Changing side chains in a minibinder against a metallo-beta-lactamase domain

The target is a bacterial metallo-beta-lactamase domain-containing protein: MDTVLCTHLHVDHVGWNTMRVDGRWVPTFPNARYLFGRSEWEHWSRELPGPDRDARDDSVRPVLDSGLADLVATNHRITGEVSLQPTPGHTPGHVSVCIASRGEAAVITGDLMHHPVQCAEPDWANRFDVDPHAARRTRRAFLERCSNRSVLVLGTHFATPTGGHIVRDGAVWRFQTGSSSG

The starting design is a 65-residue minibinder: MTYEEFKEIFSGFDKSDEFIENYDSATIDGNKLTIDKRKSKNGRTKTYKLSDETAELFKELLEER

A model of the two together, with the target as the first chain:
């Protein structure tokens, strides 16, 4: 494992960064570089409620203390084909993952959306959005950017089928999979 | 998605909360969701025209009921 990336630092996205060994939290992948968004870390380094504080202290801080982390910009390029895109709102430093190869493109959303219905209901907020207004703006901008393009959208939390394309539907959008396109 | 997942993720905002508050009385016919707001200040029935995707979600949530 050469590189580990977190789209943001909520507990459900960082838990595999560390494991418990001899009463200590240590990096699960000691030979990897861990990429955390700088602005995301700045948000999470403040005082936090219990579960988020625990995730920071158990799953993020030990990686930083081990010297394995790089704090990167939200538009960081990991390779020629893999880069980050800022998609703030769910958390301040939230990023999506852009993959482009041989004229084809895909985006792993992270938590800018949690269900395909949010293409048709782009203003439906997630209860866990740190800034619901920014999250709504980010989601609408994302949907607009992906509409009318051959960009495969992979929803991190979507049920199968997780991949599809964004198509315009009047004033909103829909998530089109290969099995039900009309 | 289950109704409990829907509540966990989408509660706390006017549009989703309206459905949640009236879950027992809501009905759907095609792409038309009808909500009976007898508990509301005005006690009125509302009907919403939905996209196919939104209607499919609400049908799934109501089938669980």
């Amino acid at each position: 494992m050469d590189t580990v990336l977190c789209t943001h630092l909520h507990v459900d996205h960082v838990g595999w960064n560390t494991m418990r060994v001899d009463g200590r939290w240590v990096p699960t992948f000691p030979n990897a570089r861990y990429l955390f968004g700088r602005s995301e870390w700045e948000h999470w380094s403040r005082e936090l409620p219990g579960p988020d504080r625990d995730a920071r202290d158990d799953s993020v801080r030990p990686v930083l203390d081990s010297g394995l982390a790089d704090l990167v910009a939200t538009n960081h390029r990991i390779t020629g084909e893999v880069s980050l895109q800022p998609t703030p709102g769910h958390t301040p430093g939230h990023v999506s993952v852009c993959i482009a190869s041989r004229g084809e493109a895909a985006v792993i959303t992270g938590d800018l959306m949690h269900h395909p219905v949010q293409c048709a209901e782009p203003d439906w907020a997630n209860r866990f959005d740190v800034d619901p207004h920014a999250a709504r703006r980010t989601r609408r901008a994302f949907l607009e950017r992906c509409s009318n393009r051959s960009v495969l959208v992979l929803g991190t939390h979507f049920a199968t089928p997780t991949g599809g394309h964004i198509v315009r539907d009047g004033a909103v959008w829909r998530f089109q999979t290969g099995s039900s396109s009309g | 998605m289950t109704y409990e997942e829907f509540k966990e993720i989408f509660s706390g905002f006017d549009k989703s909360d309206e459905f949640i508050e009236n879950y027992d009385s809501a009905t759907i016919d095609g792409n038309k969701l009808t909500i009976d707001k007898r508990k509301s200040k005005n006690g009125r029935t509302k009907t919403y025209k939905l996209s196919d995707e939104t209607a499919e979600l609400f049908k799934e949530l109501l089938e669980e009921r």

The site centres on target residues H114 to F128. A short helical stretch carries P116, V117, Q118 and A120, and the following loop presents the acidic E121, the broad ring of W124 and a run from A125 to F128. Nearby, a strand contributes R174 and F175. Residues numbered above 100 always belong to the target, and the rest to the binder.

All structures and outcomes here are computed predictions, with nothing measured in an assay. Each variant is made from the best design so far, the incumbent, and compared with it.

The first variant combines E8N in the binder's first helix, S11T in the following loop and E18D in the second helix. The predicted effect is positive. N8 keeps a backbone hydrogen bond to target R127 but gives up the packing against F128. Position 11 only grazes R127 with either side chain, and position 18 makes no lasting contact. These contacts do not explain the gain, but all three substitutions are carried forward.

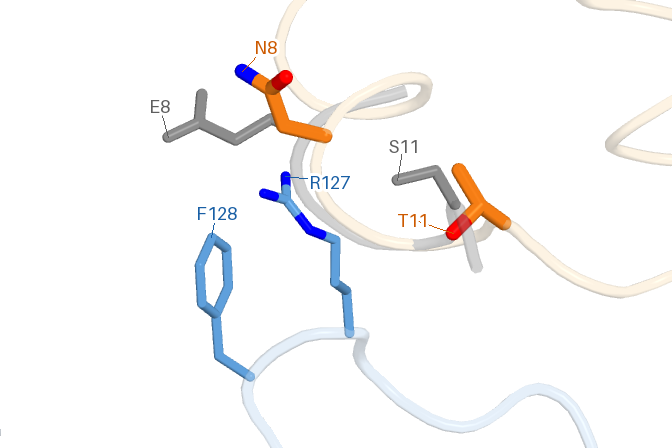
E8N and S11T beside target R127 and F128, with old side chains in gray, new ones in orange and target residues in blue. These views use one predicted model apiece and draw its polar contacts as dashes; the text counts only contacts that most of the models share.

Next come F6I in the first helix, T11S in the loop and L57A in the third helix. Together they are predicted to destabilize the complex severely. In the incumbent, F6 rests on target W124, while L57 covers H115 and V117. The variant cannot be placed on the target with confidence. Shrinking two hydrophobic side chains at once is a likelier cause than restoring the original serine, although the effects cannot be separated.

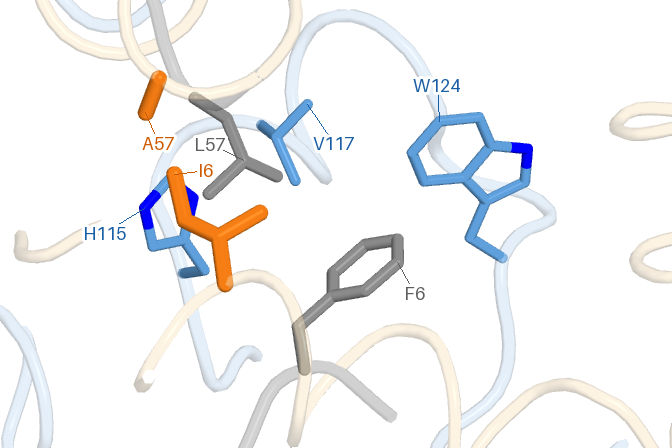
L57A and F6I with target H115, V117 and W124.

I9M, alone at the end of the first helix, is expected to help. The backbone hydrogen bond with target R127 stays, while the packing moves from N126 to H114. Methionine is longer and more flexible than the branched isoleucine, which may let it reach the histidine ring. Elsewhere, binder T11 gains a backbone-to-backbone hydrogen bond with A125, and T54 settles against W124. This variant becomes the incumbent.

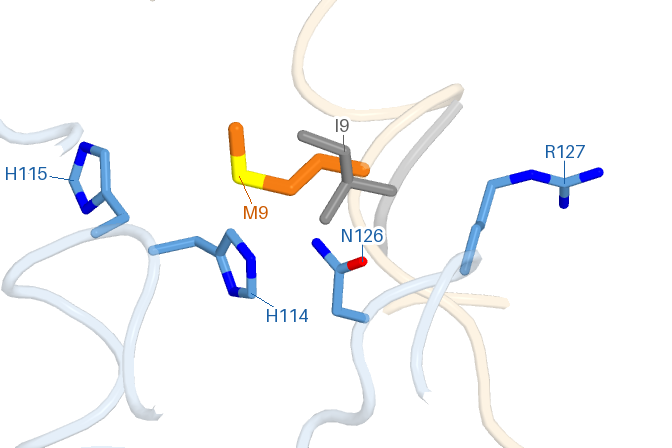
I9M among target H114, H115, N126 and R127.

With K32I in the second strand and E53Q and E63D in the third helix, predicted binding is essentially unchanged. Positions 32 and 63 have no steady contact with the target. E53 lies against target R174 but also near the like-charged D169. Neutral glutamine keeps the packing, removes that pairing of negative charges and hydrogen bonds to the backbone of F175. The local chemistry looks favorable, yet the set brings no net gain and is not kept.

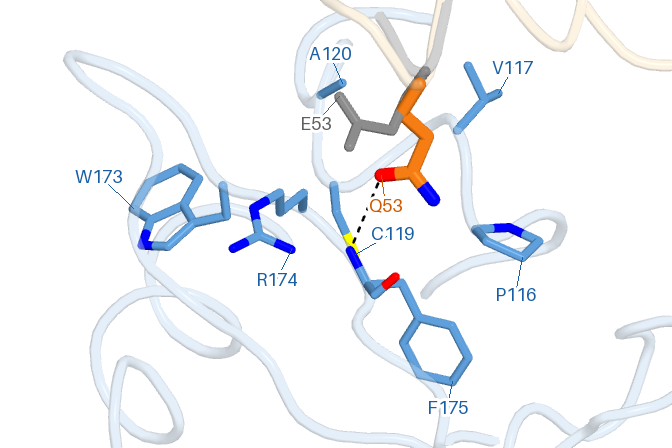
E53Q near target A120, W173, R174 and F175.

Pairing E53Q with S16I, in the second helix, gives a variant expected to be a stronger binder. Q53 again trades the charge near D169 for a hydrogen bond to the F175 backbone. Position 16 touches target W124 before and after, but isoleucine offers the ring more nonpolar surface than serine does. Since E53Q brought no gain in different company, S16I may be the main contributor, though no variant isolates it. Both join the incumbent.

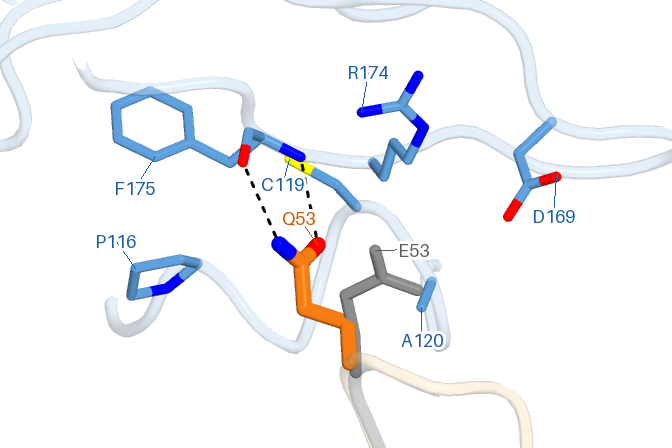
E53Q with target D169, R174 and F175.

F10Y, in the loop after the first helix, comes with L57R in the third helix. The modelled interface deteriorates sharply. In the incumbent, F10 nestles among target H115, V117, Q118 and W124, and L57 leans on V117 and W124. The substitutions bring a hydroxyl and a positive charge onto this shared, largely nonpolar patch, which plausibly explains why no reliable binding arrangement emerges.

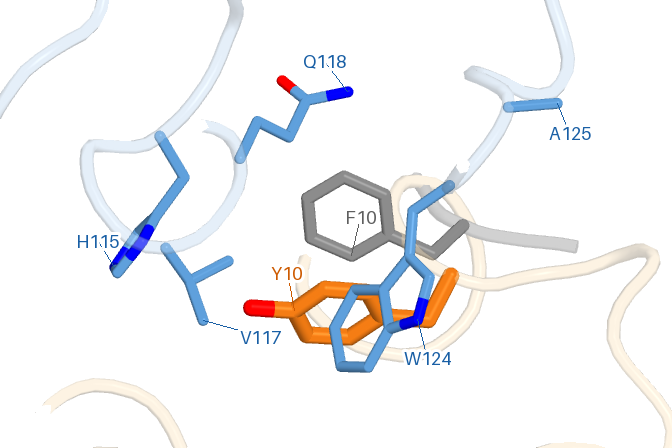
F10Y, overlaid on the incumbent's pose, with target H115, V117, Q118 and W124.

The combination of K7Y and M9E in the first helix with Q53E in the third is expected to hurt badly. The incumbent's K7 and M9 make backbone hydrogen bonds to target R127, with M9 also bonding to N126 and lying against H114, while Q53 bonds to F175. The variant's position on the target is uncertain. Glutamate at 53 was compatible with earlier complexes, so suspicion falls more on the charge replacing methionine, or on the bulky tyrosine.

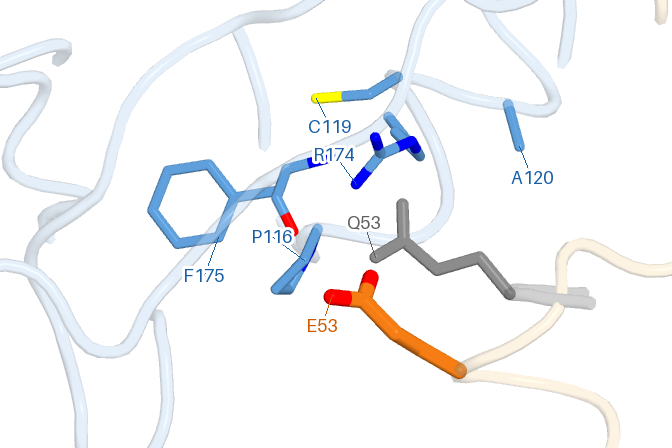
Q53E, overlaid on the incumbent's pose, near target A120, R174 and F175.

F10Y on its own has a strongly negative predicted effect. Tyrosine still touches target Q118 and W124 but loses H115 and V117, and binder M9 loses its backbone hydrogen bond to N126. The only chemical difference is a hydroxyl at the tip of the ring. It probably lacks room or a polar partner there, displacing the ring and disturbing the neighboring backbone.

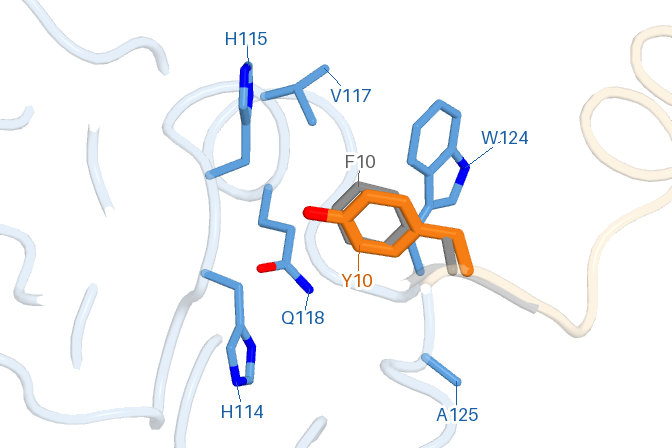
F10Y among target H115, V117, Q118 and W124.

When F10Y is joined by N8Q in the first helix and I20V in the second, the variant is expected to be a weaker binder. Y10 again leaves target H115 and V117, now touching A125 as well as Q118 and W124, and the bond from M9 to N126 again disappears. Positions 8 and 20 only skim the target in the incumbent and touch it even less afterward. The contacts do not clearly show why the setback is milder than with F10Y alone.

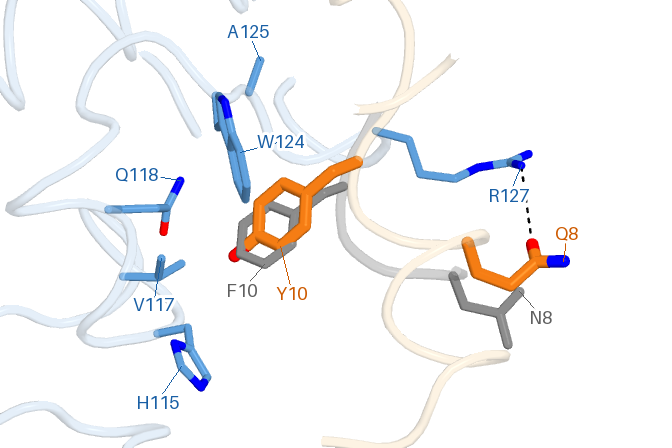
F10Y and N8Q with target H115, V117, W124, A125 and R127.

Q53M and L57S, both in the third helix, are predicted to destabilize the complex greatly. No dependable bound structure is found. Methionine lacks the amide that lets Q53 bond to the target's F175 backbone, and serine is probably too small and polar to cover V117 and W124 as leucine does. Alanine, arginine and serine at 57 have now all accompanied large losses, which suggests the leucine matters, although it has never been changed alone.

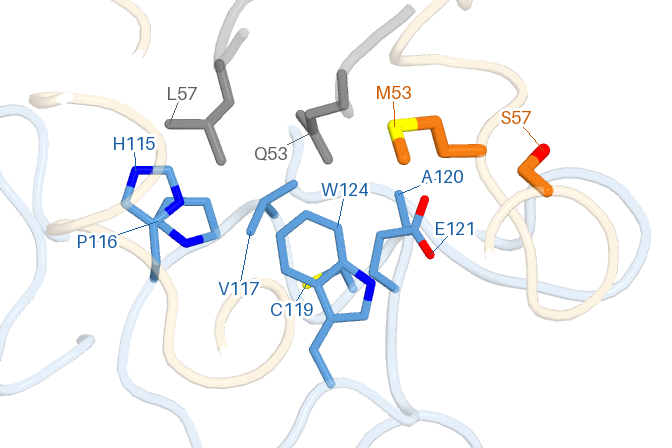
Q53M and L57S, overlaid on the incumbent's pose, with target V117, A120 and W124.

Another variant couples F10Y with Q53N, and it is expected to be a much weaker binder. The shorter asparagine still bonds to the target's F175 backbone but no longer rests on R174. Y10 once more exchanges H115 and V117 for A125. Backbone hydrogen bonds also vanish from binder K7 to R127, M9 to N126 and T11 to A125, suggesting that a poorly seated ring loosens the whole adjoining segment.

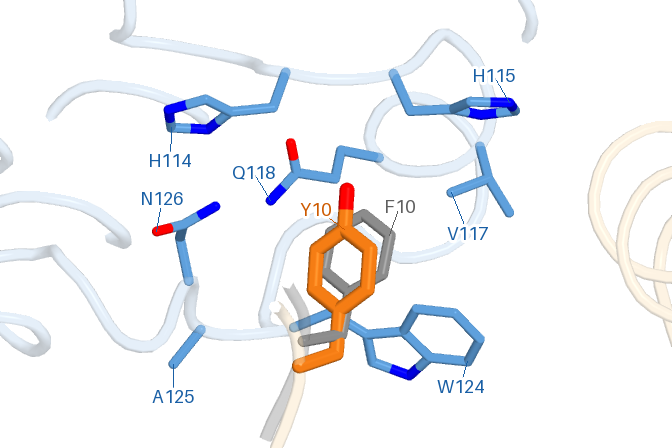
F10Y beside target H115, V117, W124, A125 and N126.

With M9K in the first helix and T54V in the third, the modelled interface deteriorates. Lysine preserves the backbone bonds to target N126 and R127 but loses methionine's contact with H114. Valine resembles threonine in shape, yet without the hydroxyl it cannot hydrogen bond to E121, and it also loses V117. Nearby, F10 slips off V117, L57 leaves W124, and Q53 touches A120 and moves its hydrogen bond from F175 to W173. Either substitution could be responsible, and neither is kept.

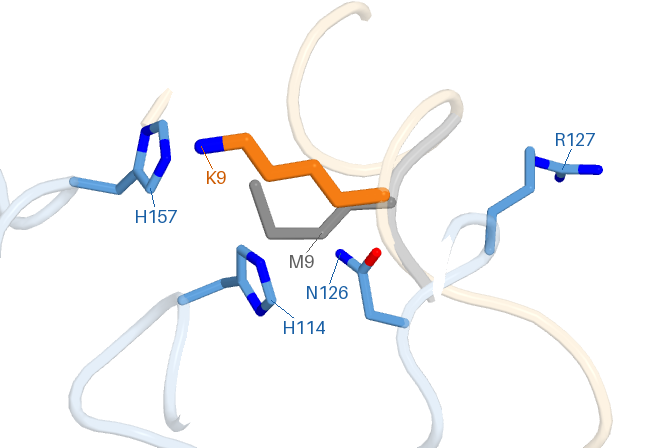
M9K with target H114, N126, R127 and H157.

Two loop substitutions, F13A and S51P, are together predicted to stabilize the complex. Alanine gives up the phenylalanine's packing on target D123 and W124, barely reaching the latter, while proline turns a glancing contact with A120 into steady packing. Binder F10 gains a backbone hydrogen bond to R127, and T11 now rests against A125. Removing the large ring may let its loop settle closer, and proline may stiffen the approach to the third helix. Both pass into the incumbent.

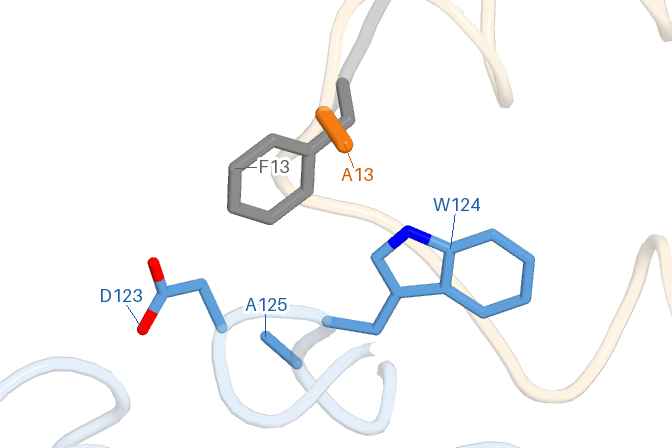
F13A next to target D123, W124 and A125.

K15V in the second helix, combined with the reversions P51S and Q53E, has a roughly neutral predicted effect. Valine keeps contact with target W124 but loses lysine's salt bridge to E121. S51 hardly touches A120, and E53 gives up the F175 bond and puts a negative charge back near D169. The contacts do not explain why these losses cost so little. The incumbent stays.

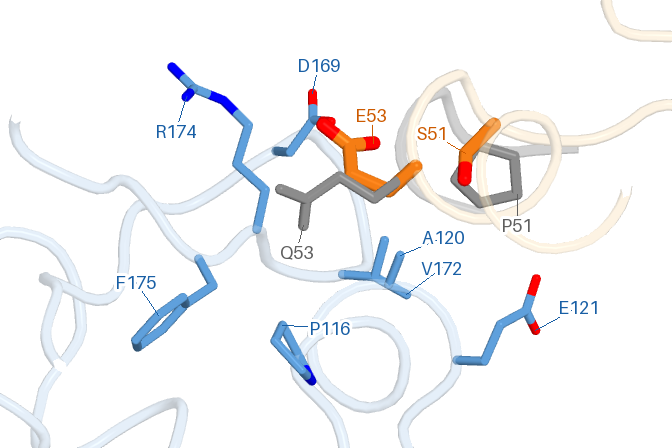
Q53E and P51S with target A120, D169, R174 and F175.

M1H at the binder's N-terminus and T54R in the third helix are expected to hurt a great deal. In the incumbent, M1 lies on target H115, while T54 fits among V117, E121 and W124 and hydrogen bonds to E121. The variant has no trustworthy placement. Arginine might seem a natural partner for glutamate, but it is probably too large for the space threonine occupies. M1H may also contribute.

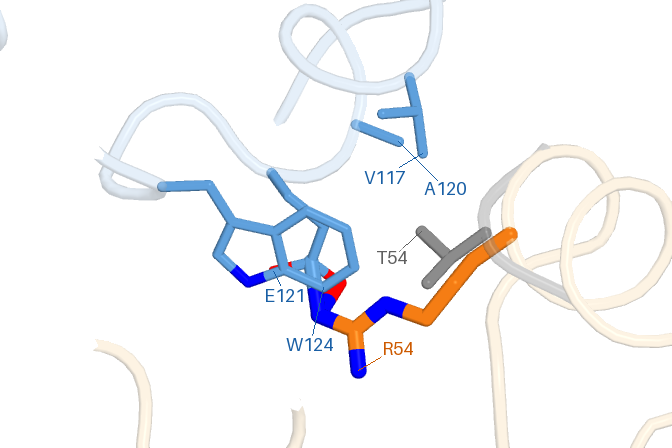
T54R among target V117, A120, E121 and W124.

Q53I, alone in the third helix, leaves the modelled interface about as good as before. Isoleucine abandons target R174 and the F175 backbone to lie against P116 and V117, and binder P51 gains contact with E121. New nonpolar packing appears to offset the lost interactions, so glutamine is not the only workable choice here. The incumbent keeps Q53.

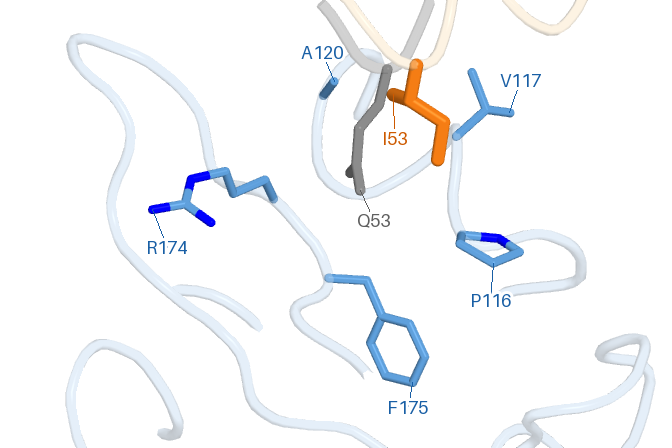
Q53I with target P116, V117, R174 and F175.

The best design overall carries E8N, I9M, S11T, F13A, S16I, E18D, S51P and E53Q. Its interface is modelled with confidence, and it is expected to be a far stronger binder than the starting design.

Its sequence is: MTYEEFKNMFTGADKIDDFIENYDSATIDGNKLTIDKRKSKNGRTKTYKLPDQTAELFKELLEER

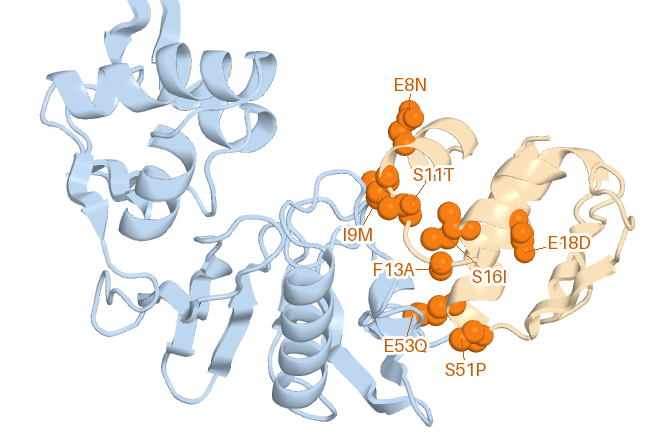
The final complex, with the target in pale blue, the binder in pale orange and side chains that differ from the start as orange spheres.

The predictions favor a binder that covers target H115, V117 and W124 with closely fitting, mostly nonpolar side chains. The clearest preference is for phenylalanine at binder position 10. Leucine at 57 and a small hydrogen-bonding threonine at 54, facing target E121, also appear important, though that evidence comes from combined substitutions. Binder F6, I16 and F58 complete the cover around W124.

Beside this patch, the predictions favor backbone hydrogen bonds from binder positions 7 and 9 to 11 to the target's A125 to R127 segment, with a flexible, nonpolar methionine at 9 reaching H114. Alanine at 13 and proline at 51 are favored as a pair. Position 53 accepts glutamine or isoleucine, and the salt bridge from K15 seems dispensable. The changes to avoid are tyrosine at 10 and, less certainly, a charge at 9, a bulky or purely nonpolar residue at 54, and a small or charged one at 57.